Mutating a minibinder against the MGS-like domain of carbamoyl phosphate synthase

This site posed a mixed chemical problem: a largely hydrophobic helix with two aspartates at one end, flanked by loops with exposed backbone. A binder had to cover nonpolar surface while accommodating the polar groups around it. The target was the MGS-like domain of the carbamoyl phosphate synthase large chain from Latilactobacillus sakei subsp. sakei. All structures and binding outcomes here were computed from modeled interfaces, not measured.

Target sequence: MHLPSHGNVLMTVTNQDKAQALALAERFREVGYQIIATPGTTQQFKAAGIPVQQVDKINATSGDLLDKIKAGHIQLVINTTGLNEAPQVAKDSIVIRQTAIEHGIPLLTSLDTTDAILTVLESQSLLTKPL

Starting binder, 71 residues in three helices: MSKEERRKKAREKLAKIIEILKRGPTDEDYREIEQLFEEMFKGFDVDDPKLIRMISDNFLDRYEEARKRNQ

Modelled complex:
């Protein structure tokens, strides 16, 4: 498993996490990633001015999300769920997580952990600037 | 421990890693850096136990690439 230095990050998060995910998405873009998100997340991110590519939900006619994961178009998956999620949302999350694992794609299920990883990625420029 | 406190402790560990790297690390210092990365993520929800090693390797690779470029 390898964390790339840039590429596409898939963000599909529970409603309670969308505000924190927005702040993280802005930081991911600043370090060089592009954001892919499901429709609800996309709507909120675009309203805040964050460039994002929309992908359809699991069980949409296109099957687009899982196809992108299987095709290697996604370099990092961020998926969170809430305690009181509808059963279908919980099932969708299981499928997303299993597909990412099966295809060797790094998976983060906590925005707190994601924040810590971003902090490391953001700090790399501090090491590399000559004075 | 609160989420805020955990994040603060992680940033403190990262600051120490950066300080060691800026002074020109020895082989012994690289072992300390690996331990600091492990301590940095202590208490975080980490789904794949190899994630910490992947992050530390990536960080150090970027540092070495940049150091060589600036020679």
């Amino acid at each position: 498993m390898h964390l790339p230095s840039h590429g596409n990050v898939l963000m599909t998060v529970t409603n309670q996490d969308k505000a924190q995910a927005l702040a993280l998405a802005e930081r991911f873009r600043e370090v060089g990633y592009q954001i892919i998100a499901t429709p609800g997340t996309t709507q909120q991110f675009k309203a805040a001015g964050i460039p994002v590519q929309q992908v359809d939900k699991i069980n949409a006619t296109s099957g687009d999300l899982l196809d992108k994961i299987k095709a290697g178009h996604i370099q990092l998956v961020i998926n969170t769920t809430g305690l009181n999620e509808a059963p279908q949302v919980a099932k969708d999350s299981i499928v997303i997580r299993q597909t990412a694992i099966e295809h060797g794609i790094p998976l983060l299920t906590s925005l707190d952990t994601t924040d810590a990883i971003l902090t490391v990625l953001e700090s790399q420029s501090l090491l590399t600037k000559p004075l | 421990m609160s989420k805020e406190e955990r994040r603060k402790k992680a940033r403190e560990k990262l600051a120490k890693i950066i300080e060691i790297l800026k002074r020109g690390p020895t082989d012994e210092d690289y072992r300390e850096i690996e331990q600091l990365f492990e301590e940095m993520f202590k208490g975080f929800d980490v789904d794949d136990p190899k994630l910490i090693r992947m992050i530390s390797d990536n960080f150090l690779d970027r540092y070495e690439e940049a150091r060589k470029r600036n020679q």

Each candidate was made from the running best, initially the starting binder. Residues belong to the binder unless marked as the target's.

Candidate 1 was K3L/I18Q. In helix 1, K3 lay against target D112, and I18 grazed target S123 and L127. In silico, affinity declined sharply relative to the running best. No reliable pose emerged. Losing a positive charge beside an aspartate could have hurt, as could placing an amide beside a leucine.

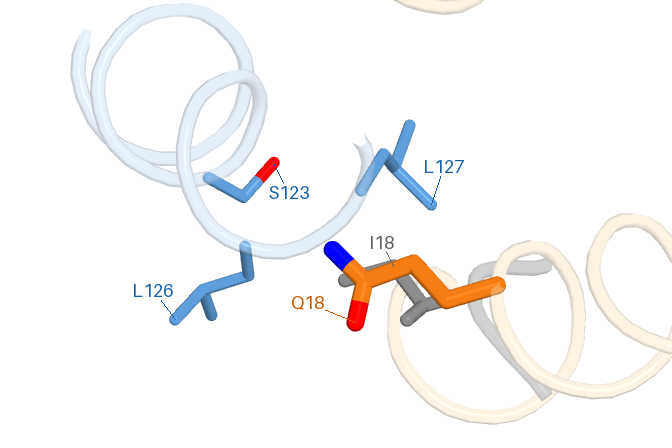
I18Q overlaid on the earlier pose near target S123, L126 and L127, with the old side chain gray, the new one orange and target residues blue. The close-ups each come from a single predicted structure, whose polar contacts are dashed; only those that persist from model to model count as bonds in the text.

Candidate 2 was R11T/D48L. R11 in helix 1 formed a salt bridge with target D115 but also sat near the like-charged target R27, while loop residue D48 brushed target M1. This binder was predicted to underperform the running best badly, and its placement was uncertain. Threonine could not replace the salt bridge, though D48L may have contributed too.

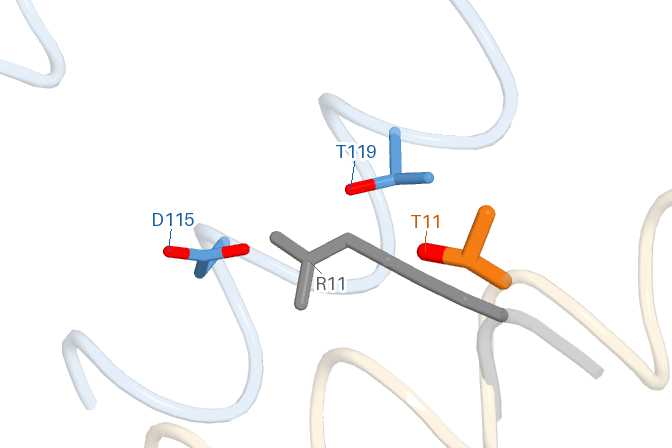
R11T overlaid on the earlier pose near target D115 and T119.

Candidate 3 was R7N/F41H. R7 paired with target D112 and leaned on target D115, while F41 in helix 2 covered target A116 and I117. The short version: much worse predicted binding. The model found no convincing pose. Plausibly, asparagine lacked the charge for the aspartates and histidine was too polar for the hydrophobic patch.

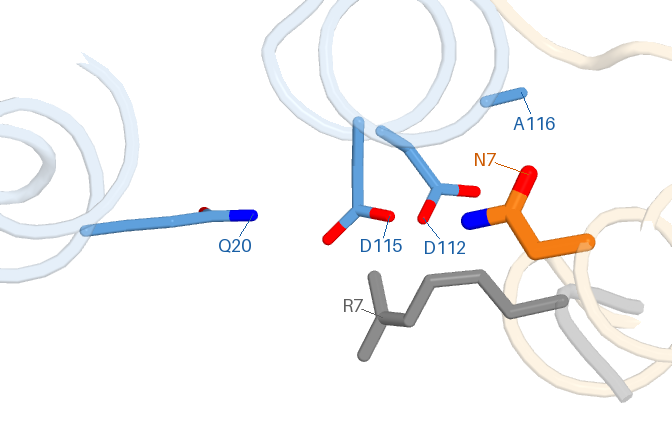
R7N overlaid on the earlier pose near target D112, D115 and A116.

Candidate 4 was L14Q/I18A, both in helix 1. L14 rested on target T119, V120 and S123, with I18 just reaching target S123 and L127. My guess from the model was that the pair weakened binding greatly. Q14 hydrogen-bonded to target S123, A18 made no lasting contact, and the binder shifted, pulling K3 and R7 off the target's aspartates. One hydrogen bond apparently could not replace the lost nonpolar cover.

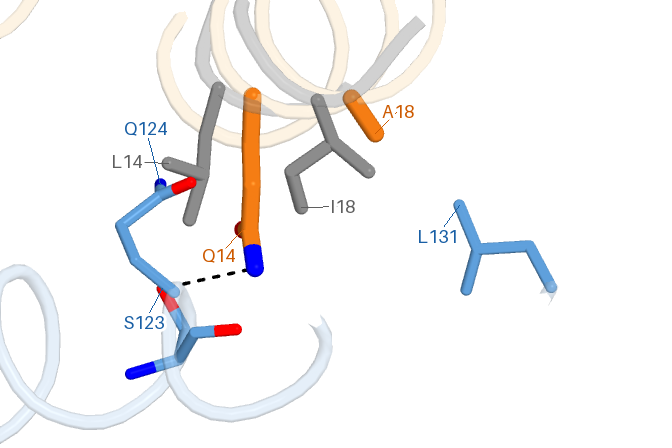
L14Q/I18A near target S123, Q124 and L131, with the old binder overlaid on the new pose.

Candidate 5 was K3M/F59Q. K3 touched target D112, and F59 in helix 3 spanned target V120, S123, Q124 and L127. Bearing these mutations, the binder was predicted to bind far less strongly. It had no dependable pose. I suspected the loss of the broad aromatic ring, although K3 also lost its charge.

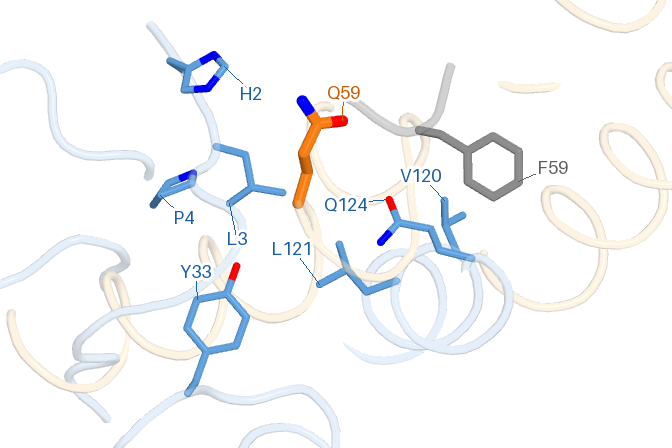
F59Q overlaid on the earlier pose near target L3, V120, L121 and Q124.

Candidate 6 was I18P/Y63R. I18 skimmed target S123 and L127, and Y63 in helix 3 lay on that same leucine. Computed affinity fell steeply relative to the running best, with no trustworthy pose. Proline may have disrupted helix 1, and arginine was probably a poorer partner for leucine than an aromatic ring.

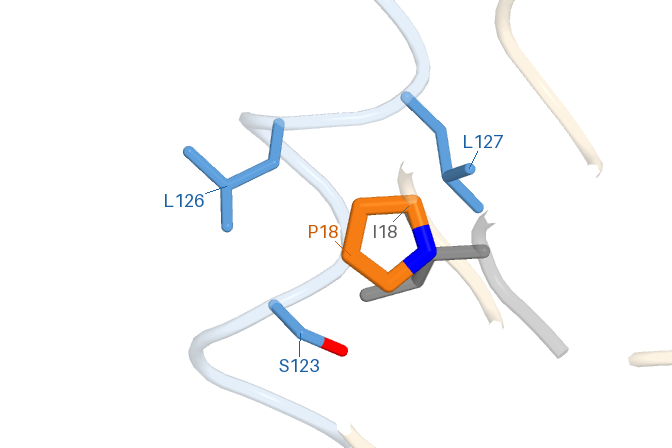
I18P overlaid on the earlier pose near target S123, L126 and L127.

Candidate 7 was K3Y/F44N. K3 sat against target D112, and F44, in the loop after helix 2, covered target D112, T113 and A116. In the model, this binder trailed the running best by a wide margin and could not be placed reliably. Asparagine probably left that surface poorly covered. Every K3 replacement had now fared badly, but always alongside another mutation.

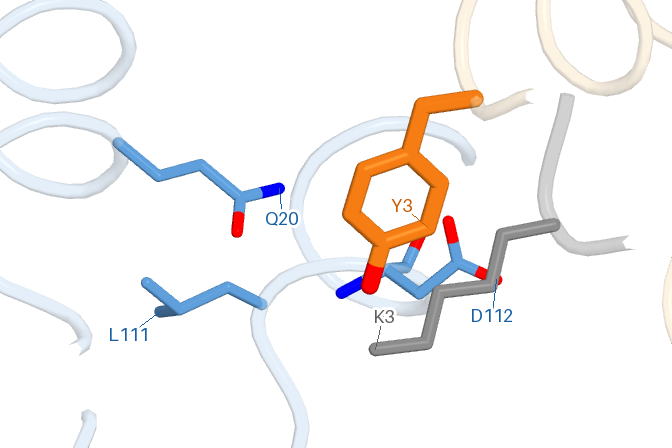
K3Y overlaid on the earlier pose near target Q20, L111 and D112.

Candidate 8 was D45S/M54D. The backbone of loop residue D45 hydrogen-bonded to target T113, while M54 in helix 3 nestled against target M1, H2, L3 and P106. The short version: binding was expected to be worse. S45 kept the backbone bond, but D54 touched only target M1, and L21 lost target L127. Aspartate seemed too short and too charged for this niche.

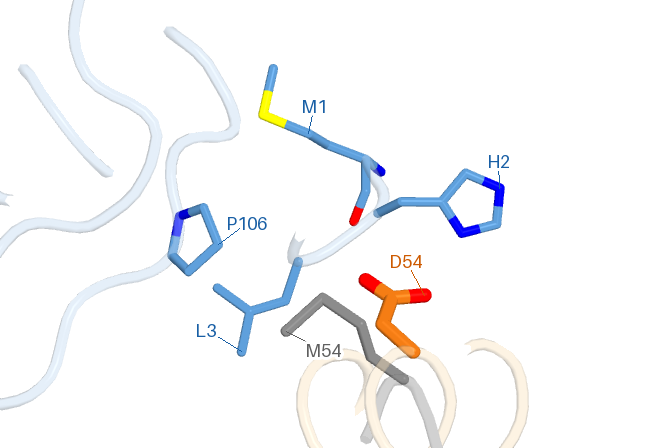
M54D beside target M1, H2, L3 and P106.

Candidate 9 was F44Y/K50R. F44 covered target D112, T113 and A116, whereas K50 in helix 3 had no persistent contact. Going by the prediction, the pair strengthened binding, and it became the running best. Y44 kept the same neighbors, R50 grazed target M1, and R7 gained a salt bridge to target D115. A hydroxyl may have suited this partly polar surface, but the contacts did not show which mutation helped.

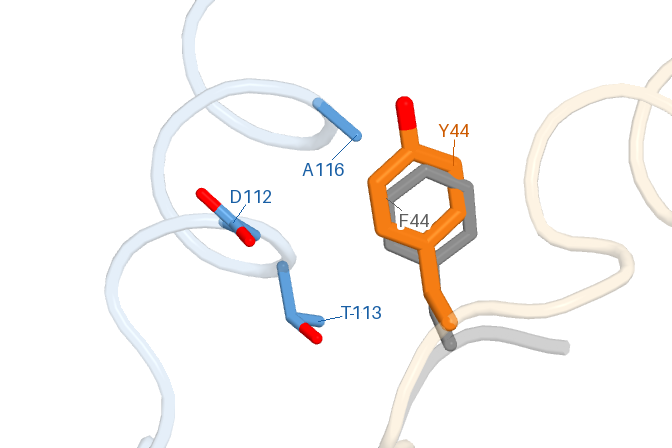
F44Y beside target D112, T113 and A116.

Candidate 10 was F37T/N58G. F37 in helix 2 now only brushed target V120, and N58 in helix 3 hydrogen-bonded to target Q124 and the target L3 backbone. With these mutations, predicted binding strength was about unchanged, so the running best stood. T37 lost contact, and G58 only skimmed target H2 and Q124. New contacts, including I18 on target L127 and a hydrogen bond from D61 to target H2, may have offset the losses.

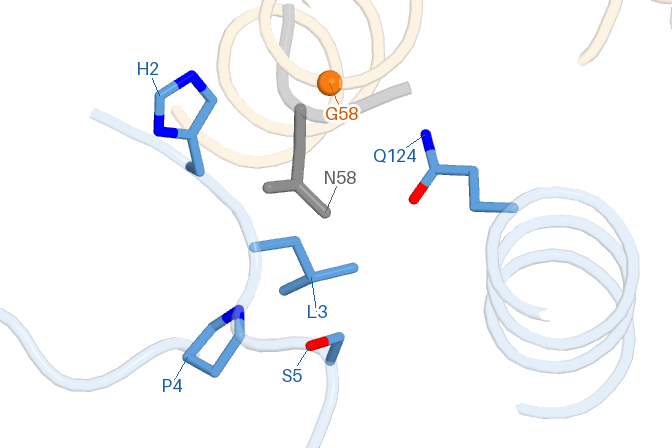
N58G near target H2, L3 and Q124.

Candidate 11 was D48A/A66E. D48 had a glancing contact with target M1, and A66 in helix 3 rested on target L127. In silico, affinity dropped far below the running best, and no credible pose remained. Glutamate may have been unwelcome against leucine, or D48 may have supported the binder's own loop.

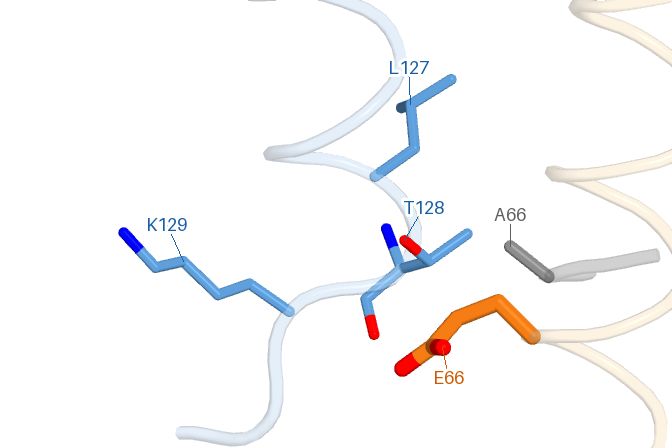
A66E overlaid on the earlier pose near target L127, T128 and K129.

Candidate 12 was Y44I/F59D. Y44 covered target D112, T113 and A116, and F59 spanned target V120, S123, Q124 and L127. This binder was expected to underperform the running best severely. Its pose was unresolved. Two aromatic rings were gone, and a carboxylate facing valine and leucine would probably have been costly to bury.

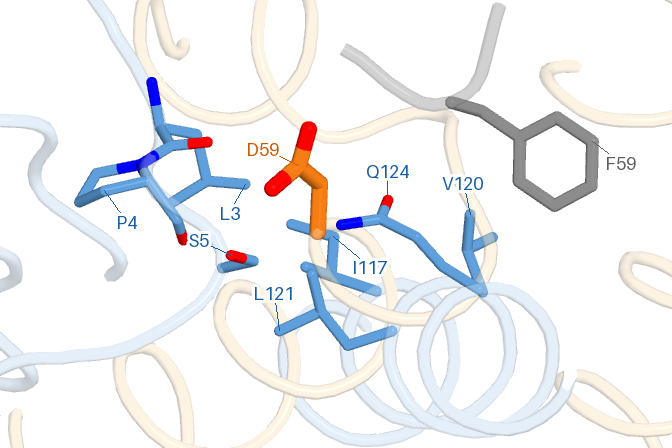
F59D overlaid on the earlier pose near target V120, L121 and Q124.

Candidate 13 was M54Q/N58G. M54 lay against target M1, H2 and L3, and N58 hydrogen-bonded to target L3 and Q124. The short version: better predicted binding, and a new running best. Q54 touched target P106, hydrogen-bonded to the target G104 backbone and made a backbone-to-backbone bond with target L3. G58 made only light contact, while R50 reached the target I101 backbone. Unlike aspartate, glutamine offered length and a hydrogen-bond donor, which probably helped, though glycine may have made room.

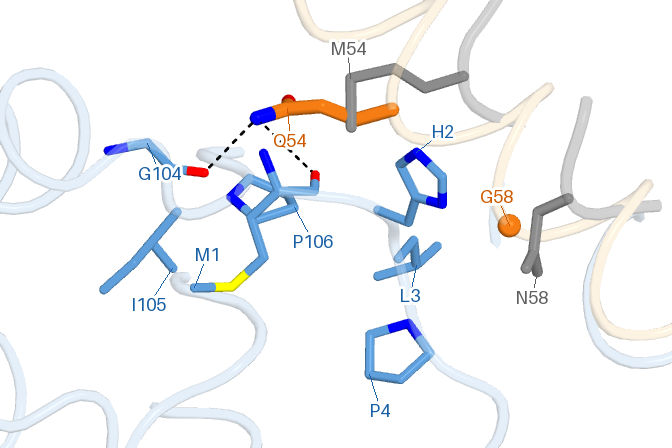
M54Q/N58G beside target L3, G104 and P106.

Candidate 14 was R50K/A66L. R50 hydrogen-bonded to the target I101 backbone, and A66 now sat on target T128. My reading of the model was that binding stayed about the same, leaving the running best in place. K50 lost the hydrogen bond, while L66 covered target L127 and T128, and I18 and K22 gained contacts near the target's C-terminus. The changes may have cancelled out.

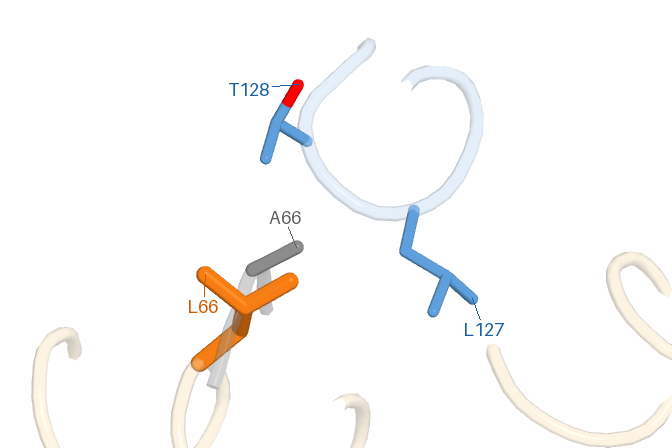
A66L beside target L127 and T128.

Candidate 15 was I55M/D61K, both in helix 3. I55 sat on target I117 and V120, and D61 hydrogen-bonded to target H2. So mutated, the binder was predicted to bind more strongly and became the running best. M55 kept both neighbors and added target L3, while K61 only grazed target H2. Elsewhere, K3 formed a salt bridge with target D112 and L21 regained target L127. Methionine's flexible reach plausibly filled the site better, but it was never tested alone.

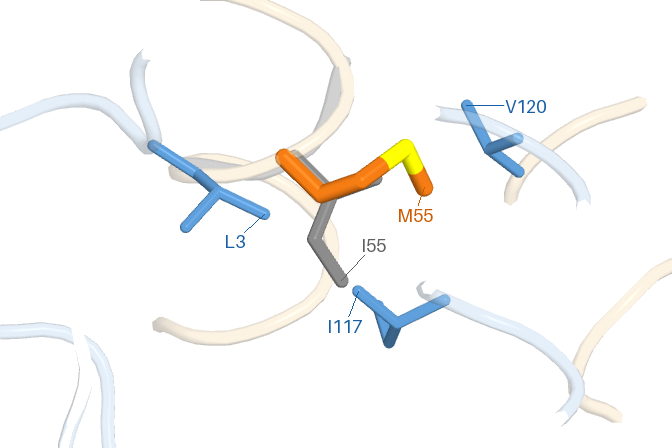
I55M beside target L3, I117 and V120.

Candidate 16 was F37L/L51I. F37 lay on target V120, and L51 in helix 3 touched target L108 and I117. Modeled affinity declined markedly relative to the running best. L37 scarcely reached target V120, I51 traded target L108 for target L3, and R6, L21 and R50 lost contacts. Since F37T had been tolerated in another background, I suspected isoleucine's branching near the backbone, without proof.

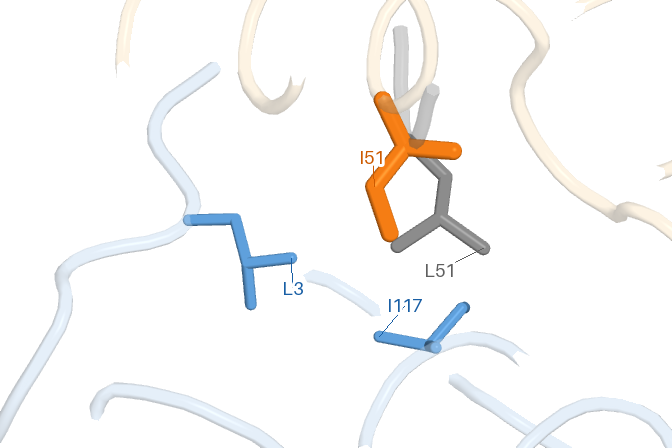
L51I near target L3 and I117, with the old binder overlaid on the new pose.

Candidate 17 was R6S/K22M, at opposite ends of helix 1. R6 formed a salt bridge with target D112, and K22 leaned on target L127. The binder was predicted to fall well short of the running best, with no well-defined pose. Methionine should have been compatible with leucine, so the lost charge pair seemed the likelier cause.

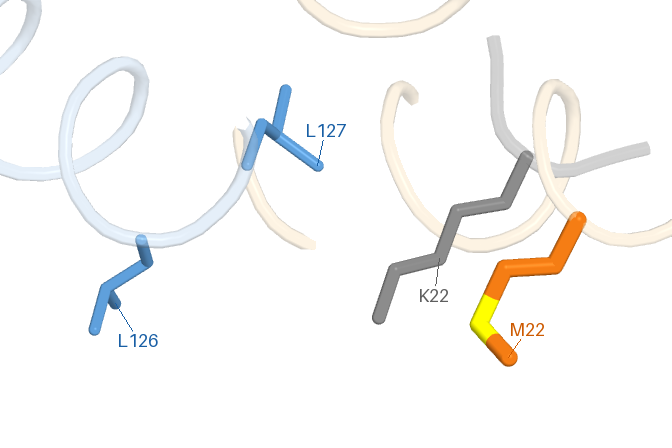
K22M near target L126 and L127.

Candidate 18 was D48V/K61L. D48 now grazed target I101, and K61 grazed target H2. The short version: the model predicted much weaker binding. No pose was convincing, and such light contacts did not explain the drop. Every nonpolar replacement of D48 had fared badly, hinting at a role in loop shape or solubility, though none came alone.

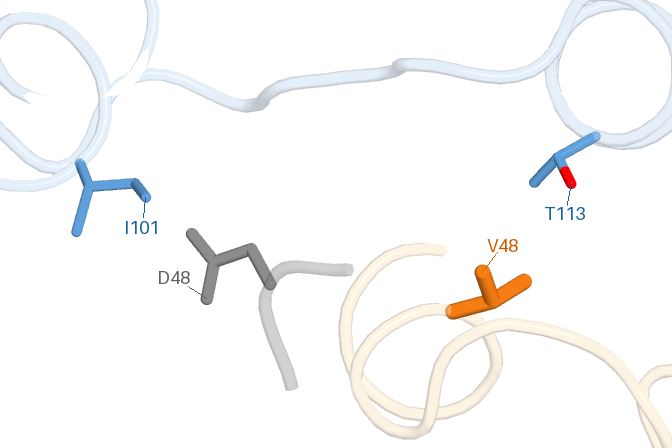
D48V overlaid on the earlier pose near target I101 and T113.

Candidate 19 was R7K/R62A. R7 paired with target D115. R62 in helix 3 lay along target P4, S5 and Q124, hydrogen-bonding to target Q124 and the target L3 backbone. My guess, following the model, was that the pair weakened binding substantially. K7 kept its salt bridge, but A62 merely touched target Q124, and R6, L14 and I18 lost contacts. Removing R62's reach and hydrogen bonds was the likelier cause.

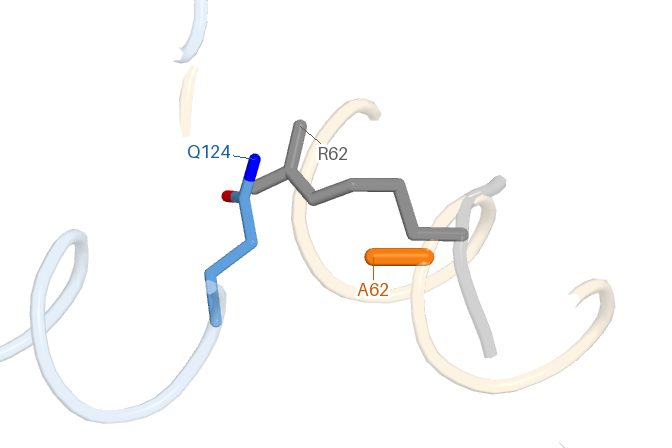
R62A beside target Q124, with the old binder overlaid on the new pose.

The overall best was candidate 15, carrying F44Y/K50R/M54Q/I55M/N58G/D61K. It had a confidently modeled interface and was predicted to bind far better than the starting binder.

Final sequence: MSKEERRKKAREKLAKIIEILKRGPTDEDYREIEQLFEEMFKGYDVDDPRLIRQMSDGFLKRYEEARKRNQ

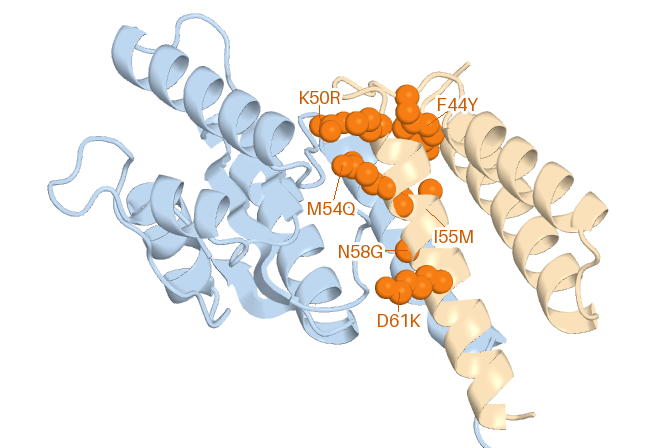
The final complex, with the target pale blue, the binder pale orange and side chains that differ from the start as orange spheres.

Because mutations always came in pairs, the preferences at single positions remained inferences. The predictions favored nonpolar cover along the target helix from A116 to L127, supplied by binder L14, I18, F41, L51, M55, F59 and Y63, with an aromatic ring at binder position 44 over target D112, T113 and A116. They favored positive side chains at binder positions 3, 6 and 7, facing target D112 and D115. Along the target's loops, they favored long hydrogen-bond donors, with binder Q54 and R62 reaching exposed backbone.

The changes to avoid, by these predictions, were polar replacements in the hydrophobic center, proline within helix 1, aspartate at binder position 54, and removal of binder R62 or the basic residues of helix 1. Binder D48 also looked best left alone, despite how little of the target it touched.